# Editing a minibinder against EngB

The target is the probable GTP-binding protein EngB from Pseudomonadota. The site considered here is mostly helical, with adjoining loops, and mixes hydrophobic side chains with charged and polar ones.

Target sequence: MTVFDQARLLRTVAELSQLPSEAGREVAFAGRSNAGKSSAINTLTRRRRLAYVARQPGKTRTIQLFEVAPQRFLVDLPGYGYARVSESLRRQWGQLVDGYLAQREALQGLVLIMDVRHPLMPLDRQLLAWFAPRHRPVHILLTKADKLSRNQALAALRQVEQWTATSGMMCSVQLFSSLAGTGVEPARAVVAGWLDLPVAQPIEKAGAQNKNPRLKGSKAGGKNALIGIKAPAQGGEAGDDETSSAN

The starting minibinder, 91 residues long: MKEEKLEKFKKELKKFHEDLLKDKKITEEEVYSKDFKFIVKQLDFLWKLVKDDGGDPLTEKEIYDLEEEFAKKQLKFMKEFKKELKEREKK

Here is the predicted structure of the unmutated complex.
Amino acid sequence: MTVFDQARLLRTVAELSQLPSEAGREVAFAGRSNAGKSSAINTLTRRRRLAYVARQPGKTRTIQLFEVAPQRFLVDLPGYGYARVSESLRRQWGQLVDGYLAQREALQGLVLIMDVRHPLMPLDRQLLAWFAPRHRPVHILLTKADKLSRNQALAALRQVEQWTATSGMMCSVQLFSSLAGTGVEPARAVVAGWLDLPVAQPIEKAGAQNKNPRLKGSKAGGKNALIGIKAPAQGGEAGDDETSSAN
Amino acid sequence: MKEEKLEKFKKELKKFHEDLLKDKKITEEEVYSKDFKFIVKQLDFLWKLVKDDGGDPLTEKEIYDLEEEFAKKQLKFMKEFKKELKEREKK
């Protein structure tokens, strides 16, 4: 059982003013339509239709917020895609994504979905380059990894890792497959860490070796995945929002 | 005509990036915001070209190649701007 098993649709919004207060923590999901974003969200939450029920296939025009714990949200941004979507839908995408990613203080990180067979498509690269100076982490899921041989998938992973390294981004990359279950637990760990949640309850087995030598406090405002413990409610409101800033 | 519209848009993009580099008072945040808004404008322009308005439609490969060209120009611009910003801060 994971903390994500309780995920539910909290809200569907078409305008940024409809978002909840910024008191909580949010992890956003972006990517091209058909890259597997809905399947990834459903797999991470163990829900068959959570993301599908929230929107029409291929015609997403809204932001969907899924609450996984009190004030902890997965934010499904409208996908960007080719084809028969209207100009107004593309403009709406731009307004929602720009406003959300540029200004949302509750945003802790961005999960970017890319089909492993077509990584680093032009818009993916433009979005990453635009987002990098926001000083929020990015985690790339190379989806549908089951469609490639192991060597082909590792080559794609390496290509993306090399590309992102030249940007100076706080970026990590992994293979992912909803069908085969590849990379599901590592992806959950990243998202849970950004939301300041434990991934799963520890299973107490004989031979749980060493204790966590890293239980010492960290300075970071909850971005520290090495410490799976929620910060106590100590009023550390100085937050880690170094504004996305300025120069 | 498609070709004429494309050339006009490419000139607009070039001037847009040149104006941003010349503006020594513009903040880094303003540049990133303006650049993203232009990316949205680029997407809108490209999708209008997909709709055949009386000429030969662009193929998916041609659209992809244009997207690739625009992405390379944007990435090159971002590198140039970061270099300019560092030089400005040293002075």

All structures and effects on binding described here are computed estimates, and none has been tested by experiment. Each design makes one edit to the baseline, the best binder so far. The first baseline is the starting sequence, which cannot be placed reliably on EngB, so its contacts are unknown.

## 1. E89→S

This edit replaces a glutamate near the end of the binder's helix 3 with a small, neutral serine. The design performs about level with the baseline in silico, and the edit is not kept. S89 makes no lasting contact with EngB, which may be why the change matters little.

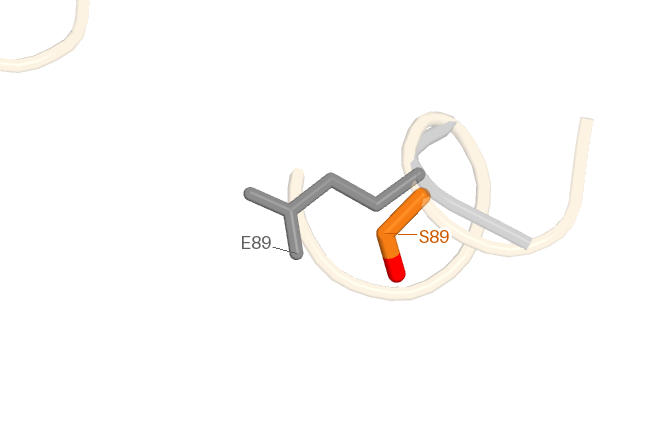
E89→S, with the old binder laid onto the new pose, the old side chain gray and the new one orange; target residues, otherwise blue, are too distant to appear. Each close-up shows one of several predicted models, with close polar atoms joined by dashes; only those that persist from model to model count as bonds in the text.

## 2. K48→S

Serine replaces a lysine in the binder's helix 2, removing a long, positively charged side chain. The design underperforms in silico. Its placement is uncertain, so a role for the lysine's charge or reach is only a possibility.

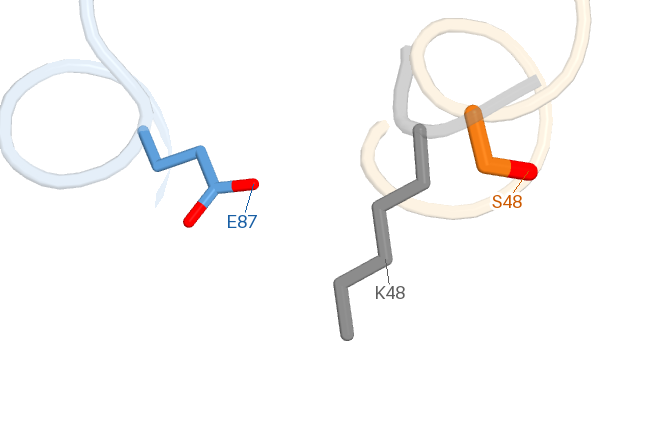
K48→S, shown with target E87.

## 3. E67→I

In helix 3, an acidic glutamate gives way to a branched, hydrophobic isoleucine. In silico, this version underperforms the baseline. No dependable binding arrangement emerges, leaving no contacts to explain the result.

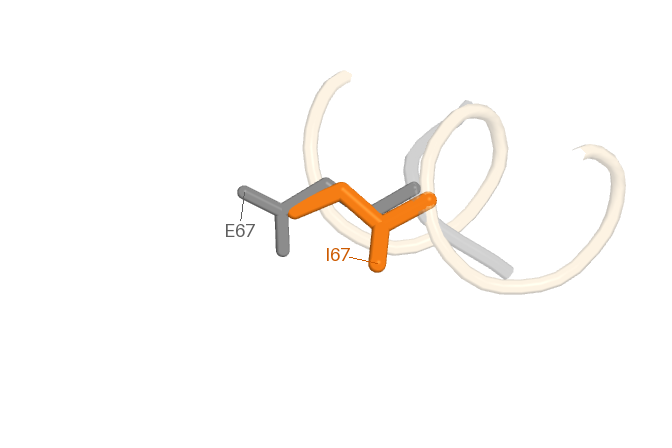
E67→I, with the old binder laid onto the new pose and no target residue close enough to draw.

## 4. Q42→E

The binder's Q42, in helix 2, becomes glutamate, which has nearly the same shape but carries a negative charge. The result underperforms in silico, and its interface is unresolved. Either the added charge or the loss of the amide's hydrogen-bond donor could be responsible.

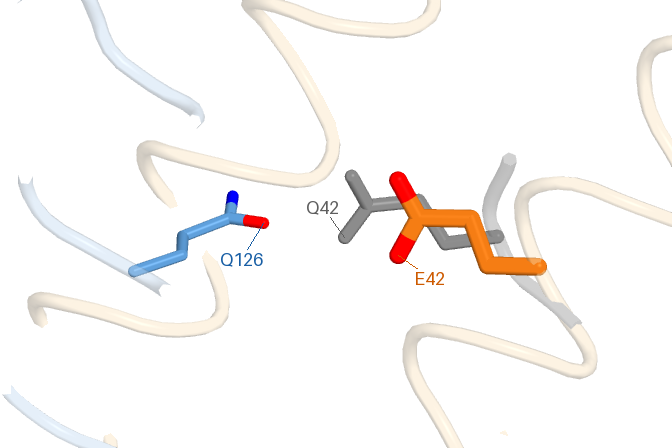
Q42→E, shown with target Q126.

## 5. Q74→F

A polar glutamine in helix 3 is exchanged for the aromatic ring of phenylalanine. Against the baseline, the design underperforms in silico. Extra hydrophobic bulk generally helps only where it fits, and the modeled complex is too uncertain to show whether this ring does.

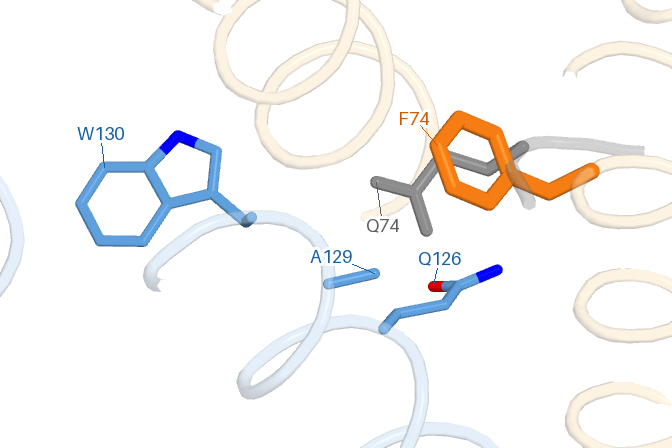
Q74→F, shown with target Q126, A129 and W130.

## 6. D44→P

Proline takes the place of an aspartate within the binder's helix 2. This design underperforms in silico and has no reliable position on EngB. Proline lacks the backbone NH needed for helical hydrogen bonding, so distortion of the helix may add to any cost of losing aspartate.

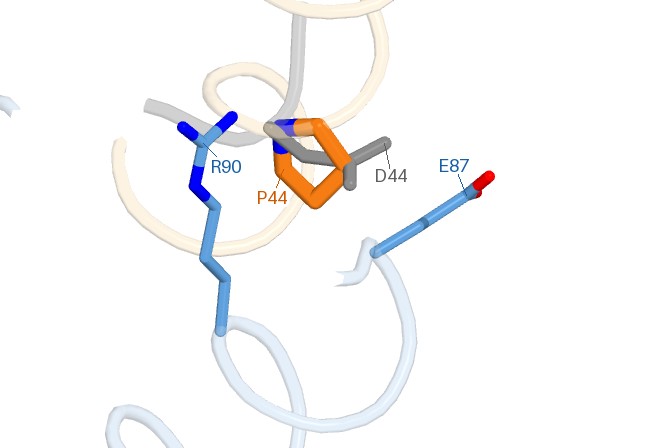
D44→P with target E87 and R90, the old binder laid onto the new pose.

## 7. F36→Y

This edit adds a hydroxyl to the ring of the binder's F36 in helix 2. The tyrosine version underperforms in silico. Burying a hydroxyl without a partner can be costly, but there are no trustworthy contacts to confirm that explanation here.

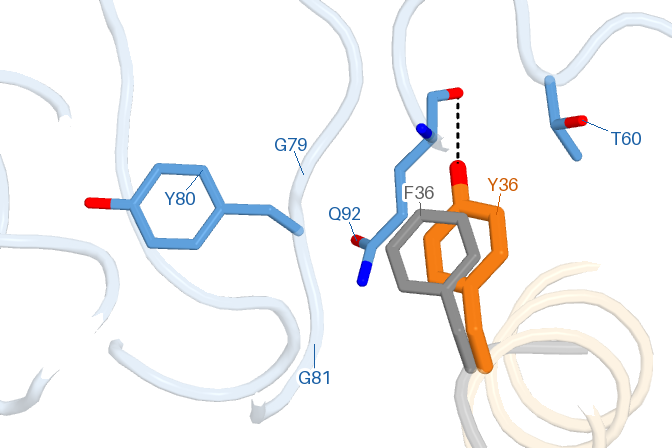
F36→Y with target T60, G79, Y80, G81 and Q92, the old binder laid onto the new pose.

## 8. E60→D

The binder's E60, in helix 3, is shortened by one methylene group while keeping its charge. In silico, the design roughly matches the baseline, which stays in place. Its docking remains uncertain, and nothing suggests a preference between the two acids.

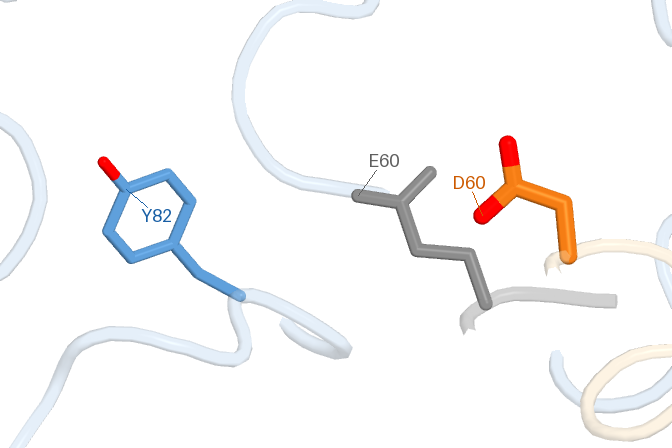
E60→D, shown with target Y82.

## 9. Y32→I

Isoleucine replaces a tyrosine in helix 2, removing both the flat ring and its hydroxyl. The design underperforms in silico. With the interface undefined, it is unclear which feature is missed.

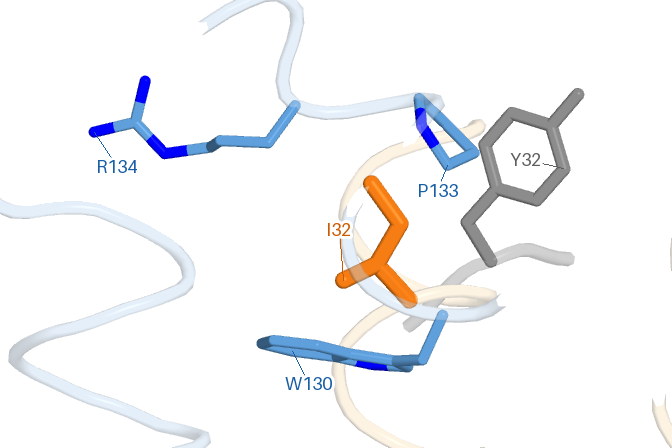
Y32→I, shown with target W130, P133 and R134.

## 10. Q74→M

The binder's Q74 now becomes methionine, similarly long and flexible but nonpolar. This variant underperforms in silico, again without a credible placement. Taken with the phenylalanine result, it hints that the polar amide is useful here.

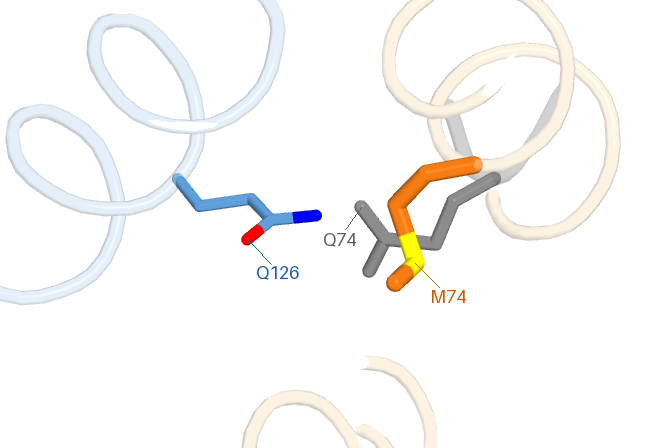
Q74→M with target Q126, the old binder laid onto the new pose.

## 11. D44→E

Glutamate preserves the negative charge of the binder's D44 and extends it farther from helix 2. In silico, the longer acid underperforms. No contacts can be assigned, but charge alone appears insufficient at this position.

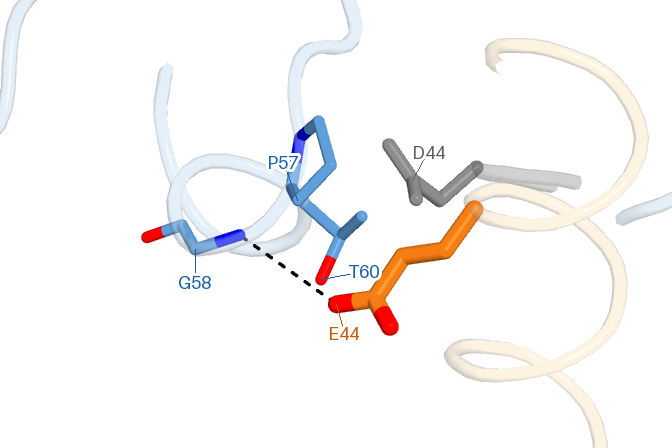
D44→E with target P57, G58 and T60, the old binder laid onto the new pose.

## 12. L75→I

The binder's L75, in helix 3, becomes its isomer isoleucine, moving the side-chain branch closer to the backbone. The design outperforms the baseline in silico by a wide margin, and L75→I is carried forward.

The binder now has a well-defined modeled position, with I75 resting against target R125. Arginine has a hydrocarbon stem beneath its charged tip, and isoleucine's shape may suit that surface better. Because leucine's contacts are unknown, this only partly explains such a large effect.

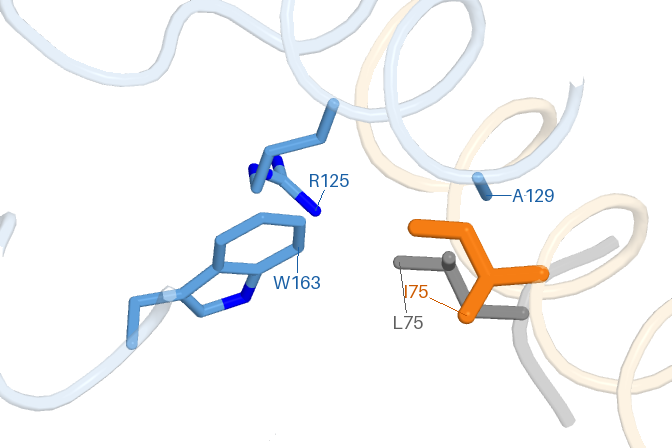
L75→I, shown with target R125, A129 and W163.

## 13. Q74→T

In the new baseline, the binder's Q74 lies against target Q126. Threonine keeps the position polar but is shorter and branches near the backbone. The design underperforms badly in silico and loses its defined placement. Since phenylalanine and methionine also fall short on the starting sequence, the position may need glutamine's combination of reach and polarity.

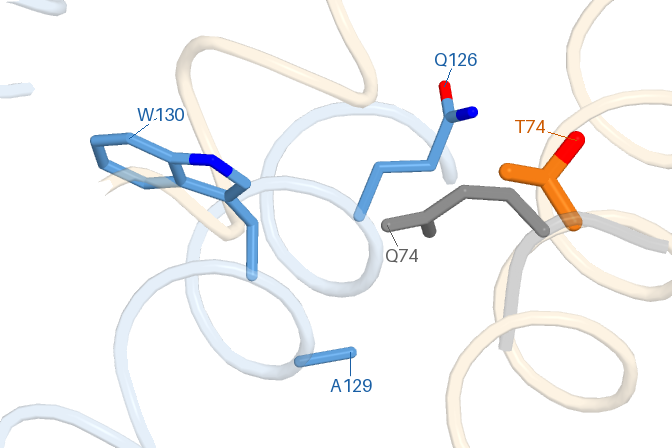
Q74→T with target Q126, A129 and W130, the variant laid onto the earlier design's pose.

## 14. D44→R

The binder's D44 touches target E87, bringing two negative charges together. Arginine reverses the binder's charge here and adds considerable length. In silico, the design underperforms by a large margin, and its interface can no longer be resolved. Pairing with E87 looks attractive in isolation, but the same target helix carries R90 and R91, which might repel another arginine.

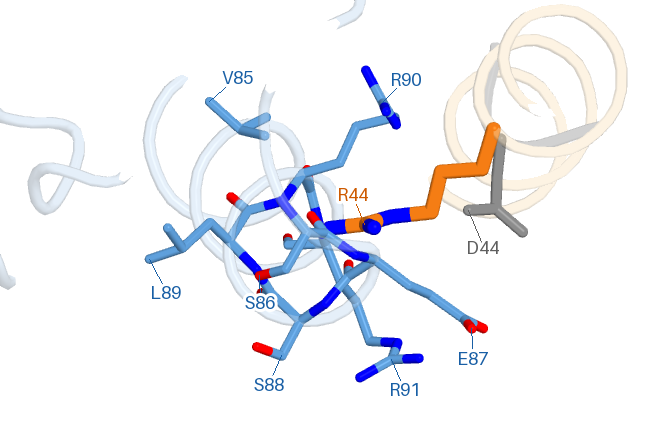
D44→R with target residues including E87, R90 and R91, the variant laid onto the earlier design's pose.

## 15. D44→N

Asparagine keeps roughly the shape of the binder's D44 while removing the like charge beside target E87. This design also underperforms heavily in silico, with no dependable placement. Together with the glutamate result, that suggests both the negative charge and the short reach of aspartate matter.

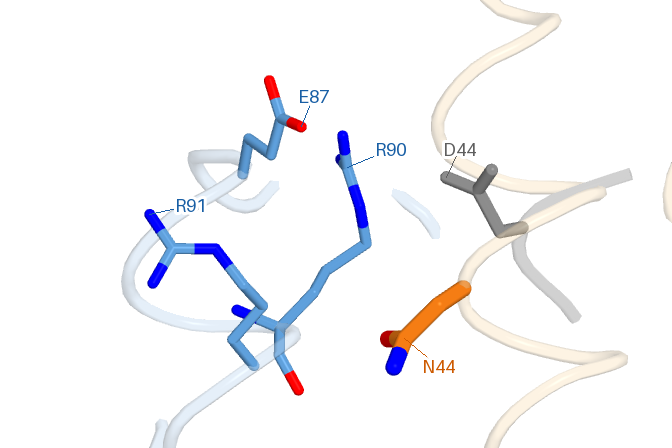
D44→N, shown with target E87, R90 and R91.

## 16. K72→E

The binder's K72, in helix 3, has no persistent contact with EngB, and glutamate reverses its charge. The design far outperforms the baseline in silico, so K72→E joins L75→I in the new baseline.

E72 only grazes target R125, but the interface shifts elsewhere. Binder D35 now meets target W130, and binder M78 meets target P133. Meanwhile, binder E29 loses its salt bridge to target R134, and binder L43 parts from target W93.

The likely reason is electrostatic: an acid near R125 should be more welcome than a lysine, even without a salt bridge. The faint direct contact does not by itself account for the size of the gain.

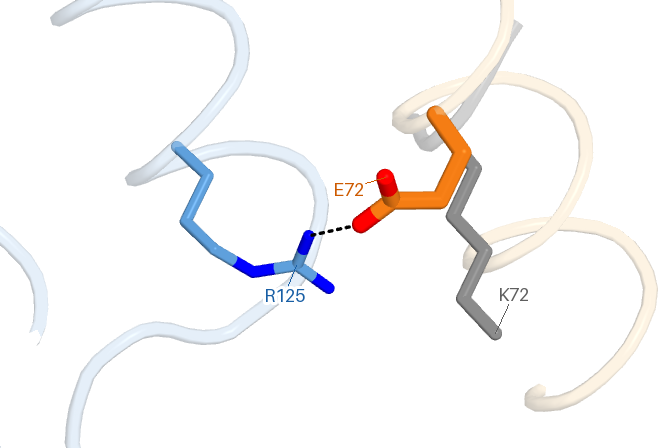
K72→E, shown with target R125.

## 17. D44→Y

In this baseline, the binder's D44 sits against target E87 and R90 and forms a salt bridge with the arginine. Tyrosine substitutes a large, neutral ring tipped with a hydroxyl. The design underperforms sharply in silico, and aspartate stays.

Y44 still touches both residues and makes a hydrogen bond to E87, but cannot form the salt bridge. Binder K48 also loses its salt bridge to E87, and binder W47 moves from target R90 to R84. The new hydrogen bond probably cannot repay these losses. A compact acid suited to R90 would be consistent with the results for proline, glutamate, arginine and asparagine too, although those come from earlier baselines where this bridge is not seen.

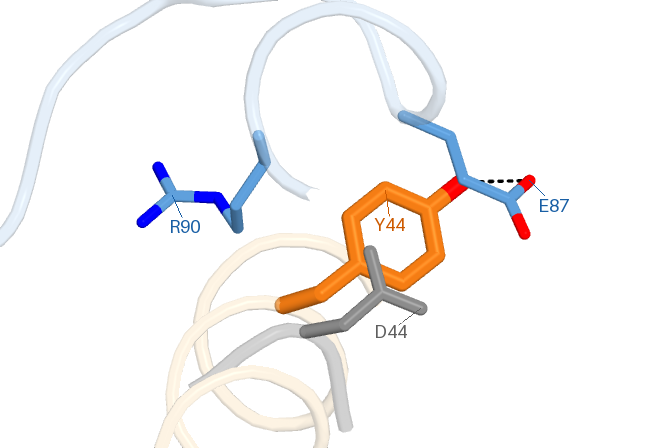
D44→Y, shown with target E87 and R90.

## The resulting binder

The best design overall is K72→E + L75→I, which far outperforms the starting sequence in silico and has a confidently predicted interface.

Final sequence: MKEEKLEKFKKELKKFHEDLLKDKKITEEEVYSKDFKFIVKQLDFLWKLVKDDGGDPLTEKEIYDLEEEFAEKQIKFMKEFKKELKEREKK

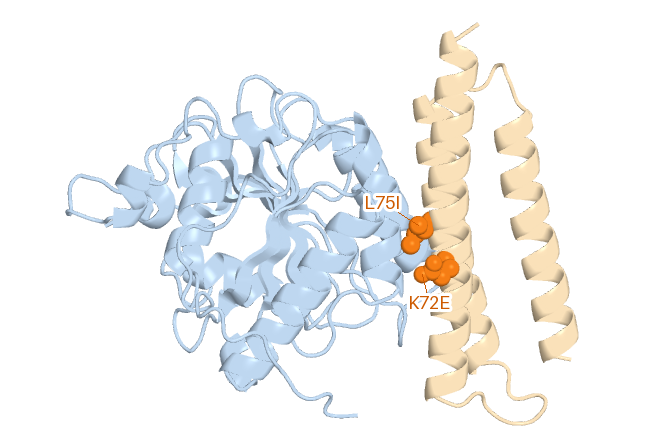
The whole final complex, with the target pale blue, the binder pale orange and the side chains that differ from the start as orange spheres.

## What EngB wants from a binder

The predictions favor two helices that present hydrophobic side chains alongside well-placed polar ones. On the binder's helix 2, aromatic F36 lies against target W93, V97 and W130. Binder Y32 meets target P133 and R134, while binder W47 meets target Y82 and R90. The binder's aliphatic I39, V40 and L43 contact target Q126, W93 and L123, respectively.

The same helix supplies hydrogen bonds from S33 to target D98 and from Q42 to target Q126. A short acid at binder position 44 pairs with target R90, and a long basic side chain at 48 pairs with target E87.

On helix 3, the predictions favor isoleucine at 75 against target R125 and A129, glutamine at 74 beside target Q126, and glutamate over lysine at 72. Binder E68 forms a salt bridge with target R125. The binder's Y64, E67 and A71 gather around target P122, and its M78 reaches target P133. Many of these positions are never edited, so their roles rest on modeled contacts alone.

The predictions argue against proline within helix 2, shortening K48 to serine, and the tested replacements for the binder's Y32, F36, Q42, E67 and Q74. They also discourage replacing D44 merely because it sits near another acid: a charged residue is best judged against all of its neighbors on the target.